# Side-chain swaps in a minibinder against a Campylobacterales chemotaxis protein

The surface covered by this binder was a long stretch of helices on a chemotaxis protein from Campylobacterales, rich in leucine, isoleucine and valine, with polar and charged side chains among them. The binder, a 77-residue miniprotein, lay against it with two helices. Every structure and every change in binding described here was computed, and none was checked by measurement.

The target sequence, which may be one domain of the protein: MVILKSVRMLLEHIKAVEEDTINLSKESLLKLSAYLEKNNMEIDDDVAEALQYQDIISQQLSATIEAIDAVHKSLEIFDHAFNNDEKLAVESMDKLQDKLGKALTQAKEKRDAFSGHIHQNSDDDDAIEFF

The starting binder: GSDDRFKKMLAAFVMLLIMEIEEIRYIHFDKRKKWRELFDGDDDDDDDDEEDDEFEEIMEDLLDVAIDLFDNVMNAP

The two are predicted to dock like this:
Amino acid sequence: MVILKSVRMLLEHIKAVEEDTINLSKESLLKLSAYLEKNNMEIDDDVAEALQYQDIISQQLSATIEAIDAVHKSLEIFDHAFNNDEKLAVESMDKLQDKLGKALTQAKEKRDAFSGHIHQNSDDDDAIEFF
Amino acid sequence: GSDDRFKKMLAAFVMLLIMEIEEIRYIHFDKRKKWRELFDGDDDDDDDDEEDDEFEEIMEDLLDVAIDLFDNVMNAP
Repeated sequence: MVILKSVRMLLEHIKAVEEDTINLSKESLLKLSAYLEKNNMEIDDDVAEALQYQDIISQQLSATIEAIDAVHKSLEIFDHAFNNDEKLAVESMDKLQDKLGKALTQAKEKRDAFSGHIHQNSDDDDAIEFF
Repeated sequence: GSDDRFKKMLAAFVMLLIMEIEEIRYIHFDKRKKWRELFDGDDDDDDDDEEDDEFEEIMEDLLDVAIDLFDNVMNAP
């Protein structure tokens, strides 16, 4: 189905951007670590907070990537079953709906936790919530 | 029936992906702001950030694709 292929392609691109963001975070931490060591500097509270914040973001991006992979795999199975076996396609549709529901619930729970953390660390209240 | 429910769930998932794209943009912007504060102590007069312009173009294109896909899901027969 053309729409499902478009969703799968979008998932692949978002996953790639998330993986790149995680890798850039790791590179930044390595550069920070090298800078501190070269200058014989200790990690103060501000640097420690930045490191913890980046680690939390990386964990959230990794969890989102896992949810994307689960939905992508279920879409692939459904698209194959739809073309080859109507009974299997019905069963695959039910499983796909379960995976979509779980991904939506998991993402809402993680975004609620992430938004709460950002509000504690930021004076800005201009984050926009669409629900 | 069941097609309508599937379309609604798929549309909600694409909307979630749109929100994820915007969150990635915010993470990238906020990380750069904090990095400047740690090392430069400078304001935002730095003009050597051509990589930000390329990232923003990629993210705008991805957002456009996701919004078009959302409309297609909502309007599918």

At each step, a script made a pair of swaps in the best design so far.

## Step 1: Leu17 to Ile and Lys34 to Glu

In the binder's first helix, Leu17 rested against target Leu10, Leu11 and Ile14, while Lys34 only grazed target Tyr53. Following these swaps, the complex was predicted to be far less stable, and the starting design stayed.

No reliable binding arrangement emerged. Isoleucine branches closer to the backbone than leucine and may have fitted poorly, but the charge reversal could also have mattered.

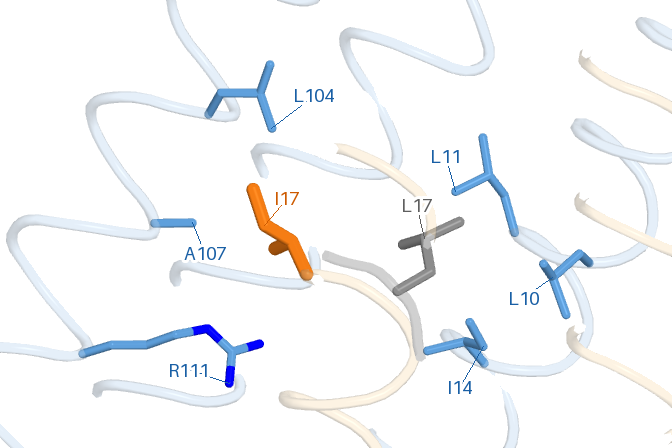
Leu17 to Ile, overlaid on the earlier pose near target Leu10, Leu11 and Ile14, with the old side chain gray, the new one orange and target residues blue. The close-ups each come from a single predicted structure, whose polar contacts are dashed; the text counts only contacts that most of the models share.

## Step 2: Phe13 to Tyr and Glu20 to Ser

Binder Phe13 sat among target Leu11, Val71, Leu100 and Ala103. Farther along the first helix, Glu20 met target Thr64 and the like-charged Glu18. The variant lost much of its predicted affinity and was dropped.

The binder could not be placed with confidence. Tyrosine's hydroxyl would be costly to bury among nonpolar groups, while serine would give up packing even as it removed a repulsion. Either could have contributed.

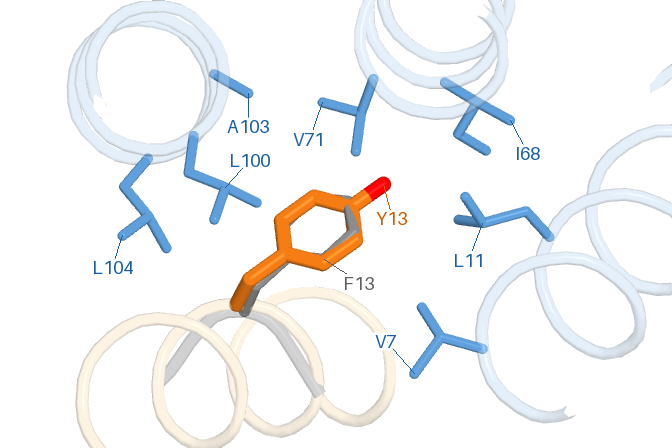
Phe13 to Tyr, overlaid on the earlier pose among target Leu11, Val71, Leu100 and Ala103.

## Step 3: Leu38 to Phe and Ala76 to Val

Binder Leu38, late in the first helix, brushed target Val47, and Ala76, in a loop, brushed target Ile3. Against the target, the modelled variant performed far worse than the best design so far and was discarded.

Its position on the target was uncertain. Both swaps added bulk, but such light original contacts did not explain so large a loss.

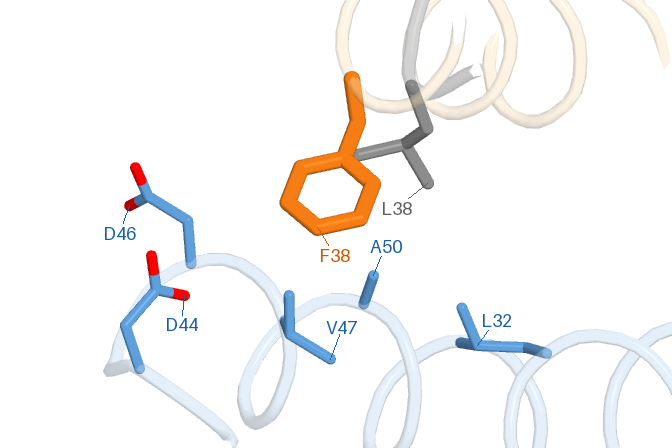
Leu38 to Phe near target Leu32, Val47 and Ala50.

## Step 4: Leu10 to Ile and Glu23 to Leu

On the binder's first helix, Leu10 leaned on target Val7, and Glu23 just reached target Gln60 and Phe114. The predicted effect of these swaps was to weaken binding greatly, so neither was kept.

There was no dependable structure to inspect. Isoleucine may have disturbed the packing, or leucine may have been ill suited to a partly polar site.

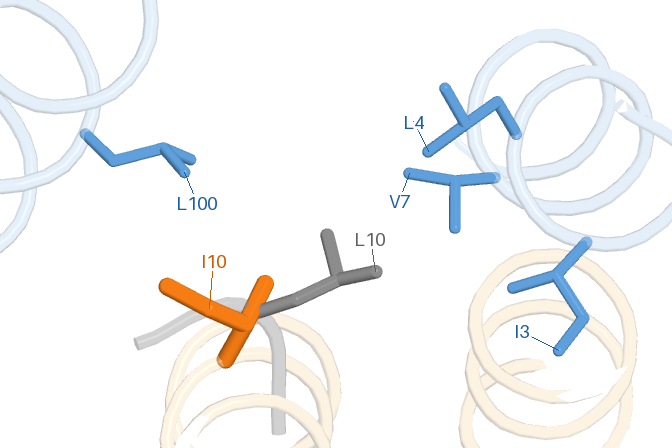
Leu10 to Ile, overlaid on the earlier pose near target Ile3, Leu4 and Val7.

## Step 5: Phe6 to Trp and Lys31 to Arg

Binder Phe6, early in the first helix, nestled against target Leu4, Met93 and Leu96. Binder Lys31 hydrogen-bonded to the backbone of target Leu24 and touched Ser25. In silico, affinity declined sharply, leaving the starting design in place.

No trustworthy pose was found. Both swaps preserved chemical character while adding size, so crowding was a possible cause at either site.

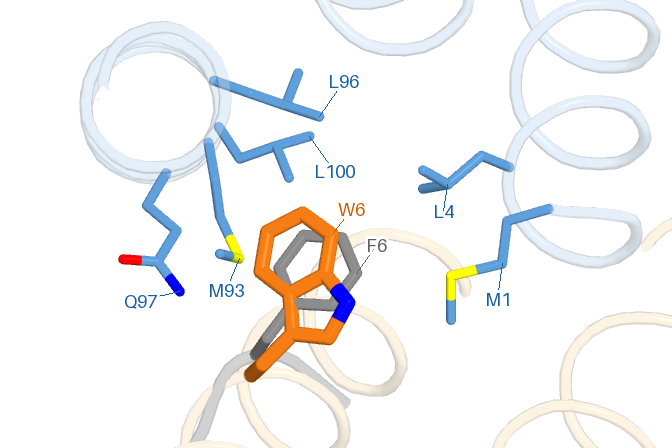
Phe6 to Trp beside target Leu4, Met93 and Leu96.

## Step 6: Asp3 to Met and Val65 to Glu

Neither Asp3, in the binder's first helix, nor Val65, in its second, had a lasting contact with the target. Following the swaps, the modelled complex was more stable, and this variant became the best design so far.

Glu65 lay against target Leu10 and hydrogen-bonded to target His13, while Met3 lightly touched target Met93. Glutamate plausibly suited its mixed site because its methylene groups can pack while its carboxylate accepts a hydrogen bond. Still, the gain belonged to the pair, as neither swap was tried alone.

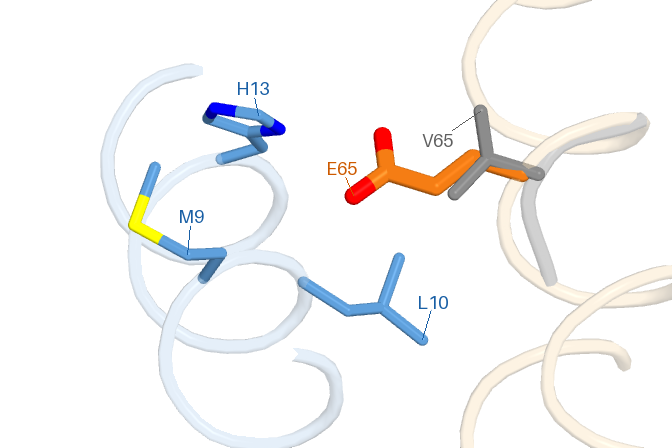
Val65 to Glu beside target Met9, Leu10 and His13.

## Step 7: Leu16 to Ile and Phe39 to Trp

In the binder's first helix, Leu16 contacted target Leu104 and Ala107, and Phe39 contacted target Leu32 and Tyr35. The variant was predicted to lose affinity and was set aside.

Both new residues kept the same partners, but binder His28 lost its contact with target Thr21. The altered shapes may have subtly changed how the helix was seated.

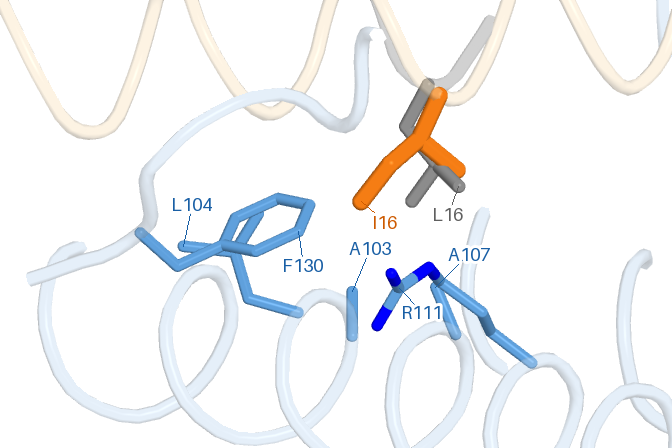
Leu16 to Ile near target Ala103, Leu104 and Ala107.

## Step 8: Leu16 to Phe and Leu62 to Phe

Binder Leu16 faced target Leu104 and Ala107, while Leu62, on the second helix, sat against target Leu10, His13 and Ile14. In the prediction, this variant performed far worse than the best design so far and was not kept.

It had no convincing placement. One or both aromatic rings may have been too large for spaces that accommodated leucine.

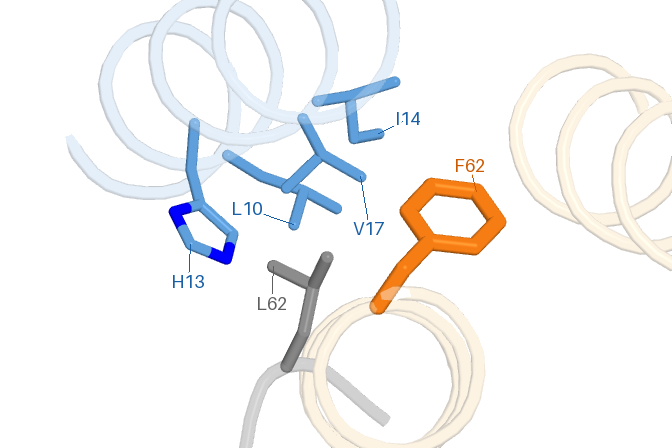
Leu62 to Phe among target Leu10, His13, Ile14 and Val17.

## Step 9: Asp30 to Arg and Lys34 to Gln

These residues, a turn apart on the binder's first helix, shared target Tyr53: Asp30 hydrogen-bonded to it, and Lys34 by now rested against it. What the swaps did to predicted binding was strengthen it, and both were carried forward with those from step 6.

Arg30 lay against target Tyr53, and Gln34 skimmed target Ala50 and Tyr53. A long side chain against the aromatic residue may have been worth more than aspartate's hydrogen bond, although the contribution of Gln34 could not be separated.

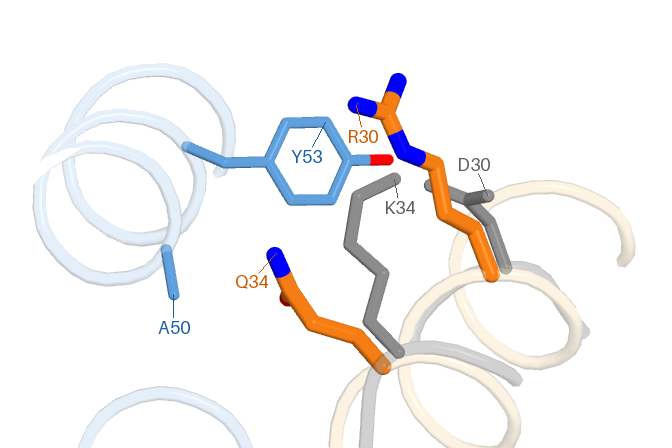
Asp30 to Arg and Lys34 to Gln beside target Ala50 and Tyr53.

## Step 10: Phe6 to Asn and Leu62 to Gln

Binder Phe6 now touched target Leu100 as well as Leu4, Met93 and Leu96, and binder Leu62 still covered target Leu10, His13 and Ile14. With these swaps, the computed complex was far less stable, so the step 9 design remained.

No reliable pose resulted. Both swaps put polar amides into largely hydrophobic sites, where they would probably shed water without finding enough hydrogen-bond partners in return.

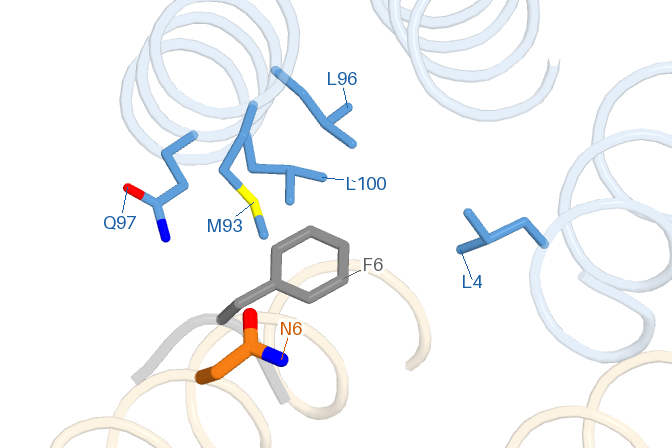
Phe6 to Asn, overlaid on the earlier pose among target Leu4, Met93, Leu96 and Leu100.

## Step 11: Leu17 to Ile and Glu20 to Asp

Binder Leu17 lay on target Leu10, Leu11 and Ile14, and binder Glu20 on target Glu18 and Thr64. The variant lost a great deal of predicted affinity and was dropped.

Its binding arrangement was unresolved. Sharing Ile17 with step 1 cast suspicion on that residue without isolating it, since aspartate also shortened the reach of position 20 while retaining its charge.

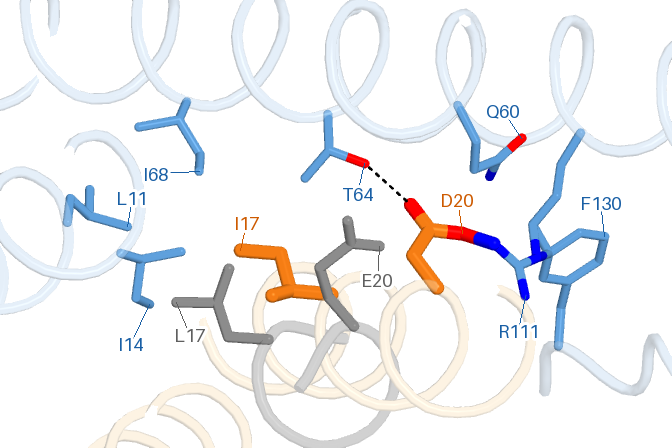
Leu17 to Ile and Glu20 to Asp near target Leu11, Ile14 and Thr64.

## Step 12: Leu16 to Tyr and Met59 to Gln

Binder Leu16 met target Leu104 and Ala107, and Met59, on the second helix, met target Val17. Against the target, the variant was predicted to perform far worse than the best design so far, and it was discarded.

The binder could not be positioned reliably. Isoleucine, phenylalanine and tyrosine at position 16 had all appeared in poorer designs, suggesting a preference for leucine's shape. Glutamine may also have been too polar for target Val17.

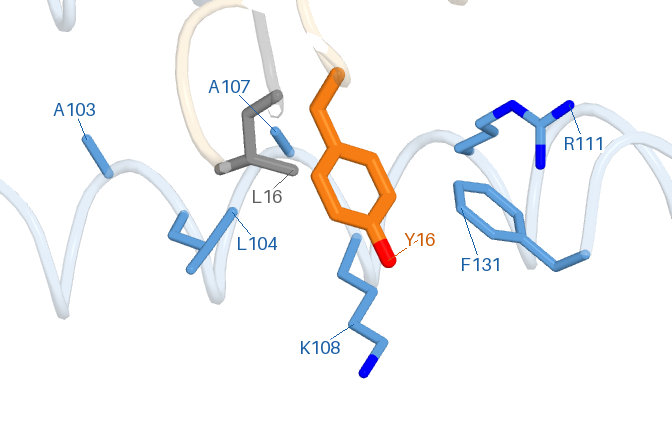
Leu16 to Tyr near target Leu104, Ala107, Lys108 and Arg111.

## Step 13: Arg30 to Gln and Lys31 to Thr

Binder Arg30 rested on target Tyr53, and binder Lys31 now lay against target Gln54. The computed effect of the swaps was to leave binding about as it was, and they were not adopted.

Gln30 kept the contact with target Tyr53. Thr31 touched target Leu24 and hydrogen-bonded to target Gln54, which gained a hydrogen bond from binder Gln34 too. This region apparently accepted different polar side chains without requiring a positive charge.

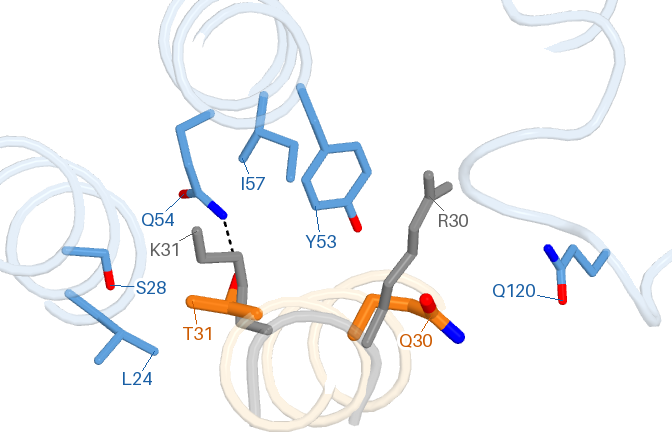
Arg30 to Gln and Lys31 to Thr near target Leu24, Tyr53 and Gln54.

## Step 14: Glu23 to Asp and Lys31 to Ser

Binder Glu23 by now formed a salt bridge with target Lys110, while binder Lys31 contacted target Gln54. In silico, affinity was on par with the best design so far, which was retained.

The shorter Asp23 had no persistent partner, and Ser31 hydrogen-bonded to target Gln54. Either the salt bridge contributed little, as is common where water competes, or the new bond offset its loss.

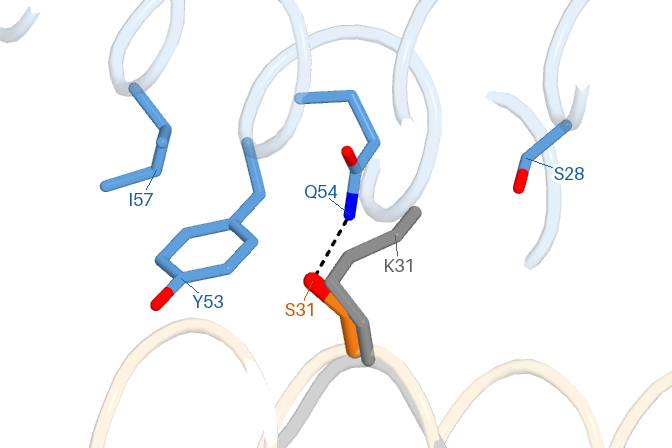
Lys31 to Ser near target Ser28, Tyr53, Gln54 and Ile57.

## Step 15: Glu23 to Asp and Ala66 to Leu

Binder Glu23 paired with target Lys110, and Ala66, on the second helix, sat against target Leu10. Following the swaps, the complex was predicted to be much less stable, and the variant was rejected.

The binder shifted. Asp23 formed a salt bridge with target Arg111, and Leu66 met target Ile14. Binder Met3, Phe6 and Phe13 found new contacts, but Leu17 lost target Leu10, Leu11 and Ile14. Because Asp23 was tolerated in step 14, the likelier cause was the larger Leu66 levering the binder out of place.

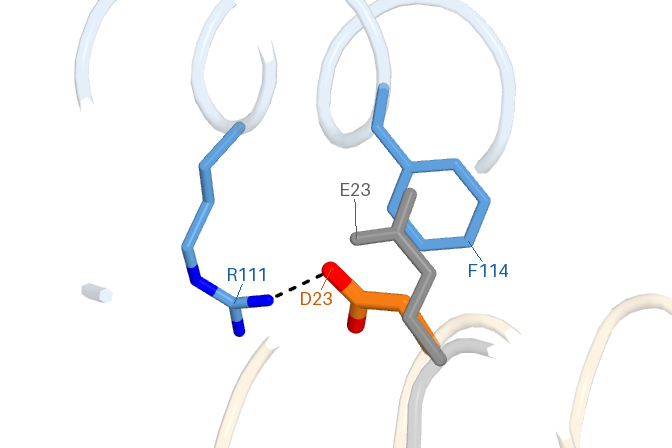
Glu23 to Asp near target Arg111 and Phe114, with the old binder overlaid on the new pose.

## Step 16: Ile27 to Val and Met59 to Phe

Ile27, on the binder's first helix, touched target Ile57, and Met59, on its second, touched target Val17. The variant suffered a large loss of predicted affinity and was not kept.

Both replacements retained those partners. Binder Phe55 gained target Leu24, but Phe6 lost target Leu100, and Leu62 traded target Leu10 and Ile14 for Val17. The rigid ring may have displaced the second helix, though the smaller valine could also have loosened the fit.

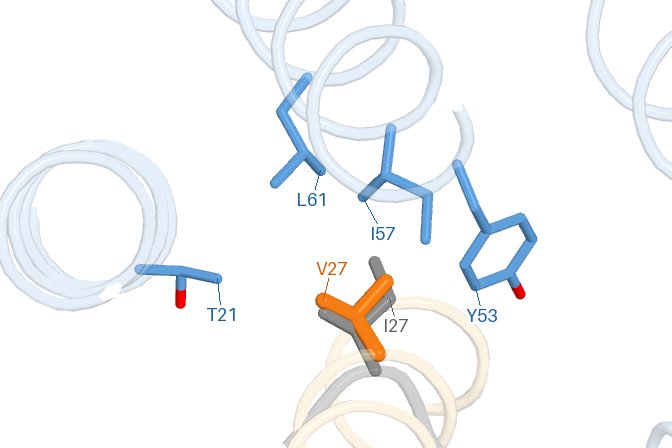
Ile27 to Val near target Thr21, Tyr53, Ile57 and Leu61.

## Step 17: Phe13 to Tyr and Arg30 to Glu

Binder Phe13 occupied the pocket of target Leu11, Val71, Leu100 and Ala103, and binder Arg30 lay on target Tyr53. The modelled variant performed far worse than the best design so far and was dropped.

Tyr13 kept its neighbours and added target Leu104, while Glu30 made no lasting contact. The binder moved, gaining contacts near its N terminus as Ala12, Leu16 and Leu17 lost target Leu104, Ala107 and Leu10, respectively. Accommodating the hydroxyl may have forced the shift, consistent with step 2, but an acidic residue at position 30 may also have hurt.

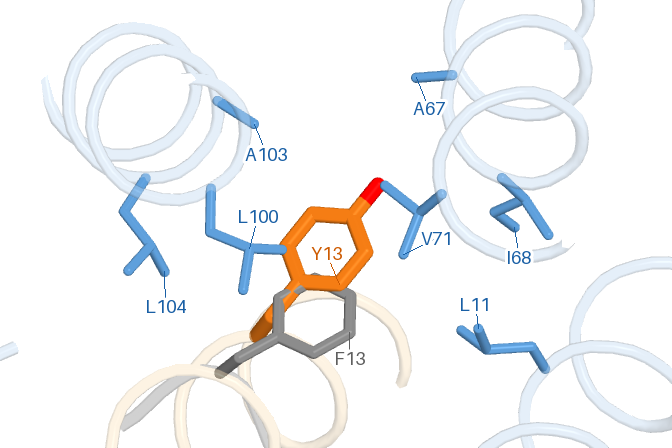
Phe13 to Tyr among target Leu11, Val71, Leu100, Ala103 and Leu104.

## What this target wants from a binder

The best design overall came from step 9 and carried Asp3 to Met, Asp30 to Arg, Lys34 to Gln and Val65 to Glu. It was predicted to bind far better than the start, with a confidently modelled interface.

Its sequence: GSMDRFKKMLAAFVMLLIMEIEEIRYIHFRKRKQWRELFDGDDDDDDDDEEDDEFEEIMEDLLDEAIDLFDNVMNAP

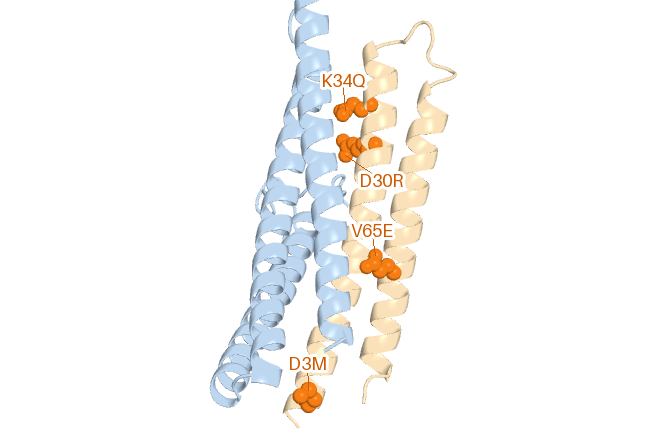
The final complex, with the target pale blue, the binder pale orange and side chains that differ from the start as orange spheres.

The predictions favored a closely fitted hydrophobic core. On the binder's first helix, that meant Phe6 against target Leu4, Met93 and Leu96; Phe13 between target Leu11, Val71 and Leu100; Leu16 on target Leu104 and Ala107; and Leu17 on target Leu10, Leu11 and Ile14. On the second, it meant flexible Met59 on target Val17, with Leu62 and small Ala66 over target Leu10.

Polar positions offered more freedom. The favored design placed glutamate at binder position 65 beside target His13, and a long, nonacidic side chain at 30 against target Tyr53, with glutamine nearby at 34. Lysine, threonine and serine all appeared acceptable at binder position 31, facing target Gln54.

Because swaps came in pairs, preferences at single positions remain inferences. Within that limit, the predictions favored avoiding polar groups at binder positions 6, 13 and 62, isoleucine in place of leucine at 10, 16 and 17, and extra bulk at 6, 16, 59, 62 and especially 66.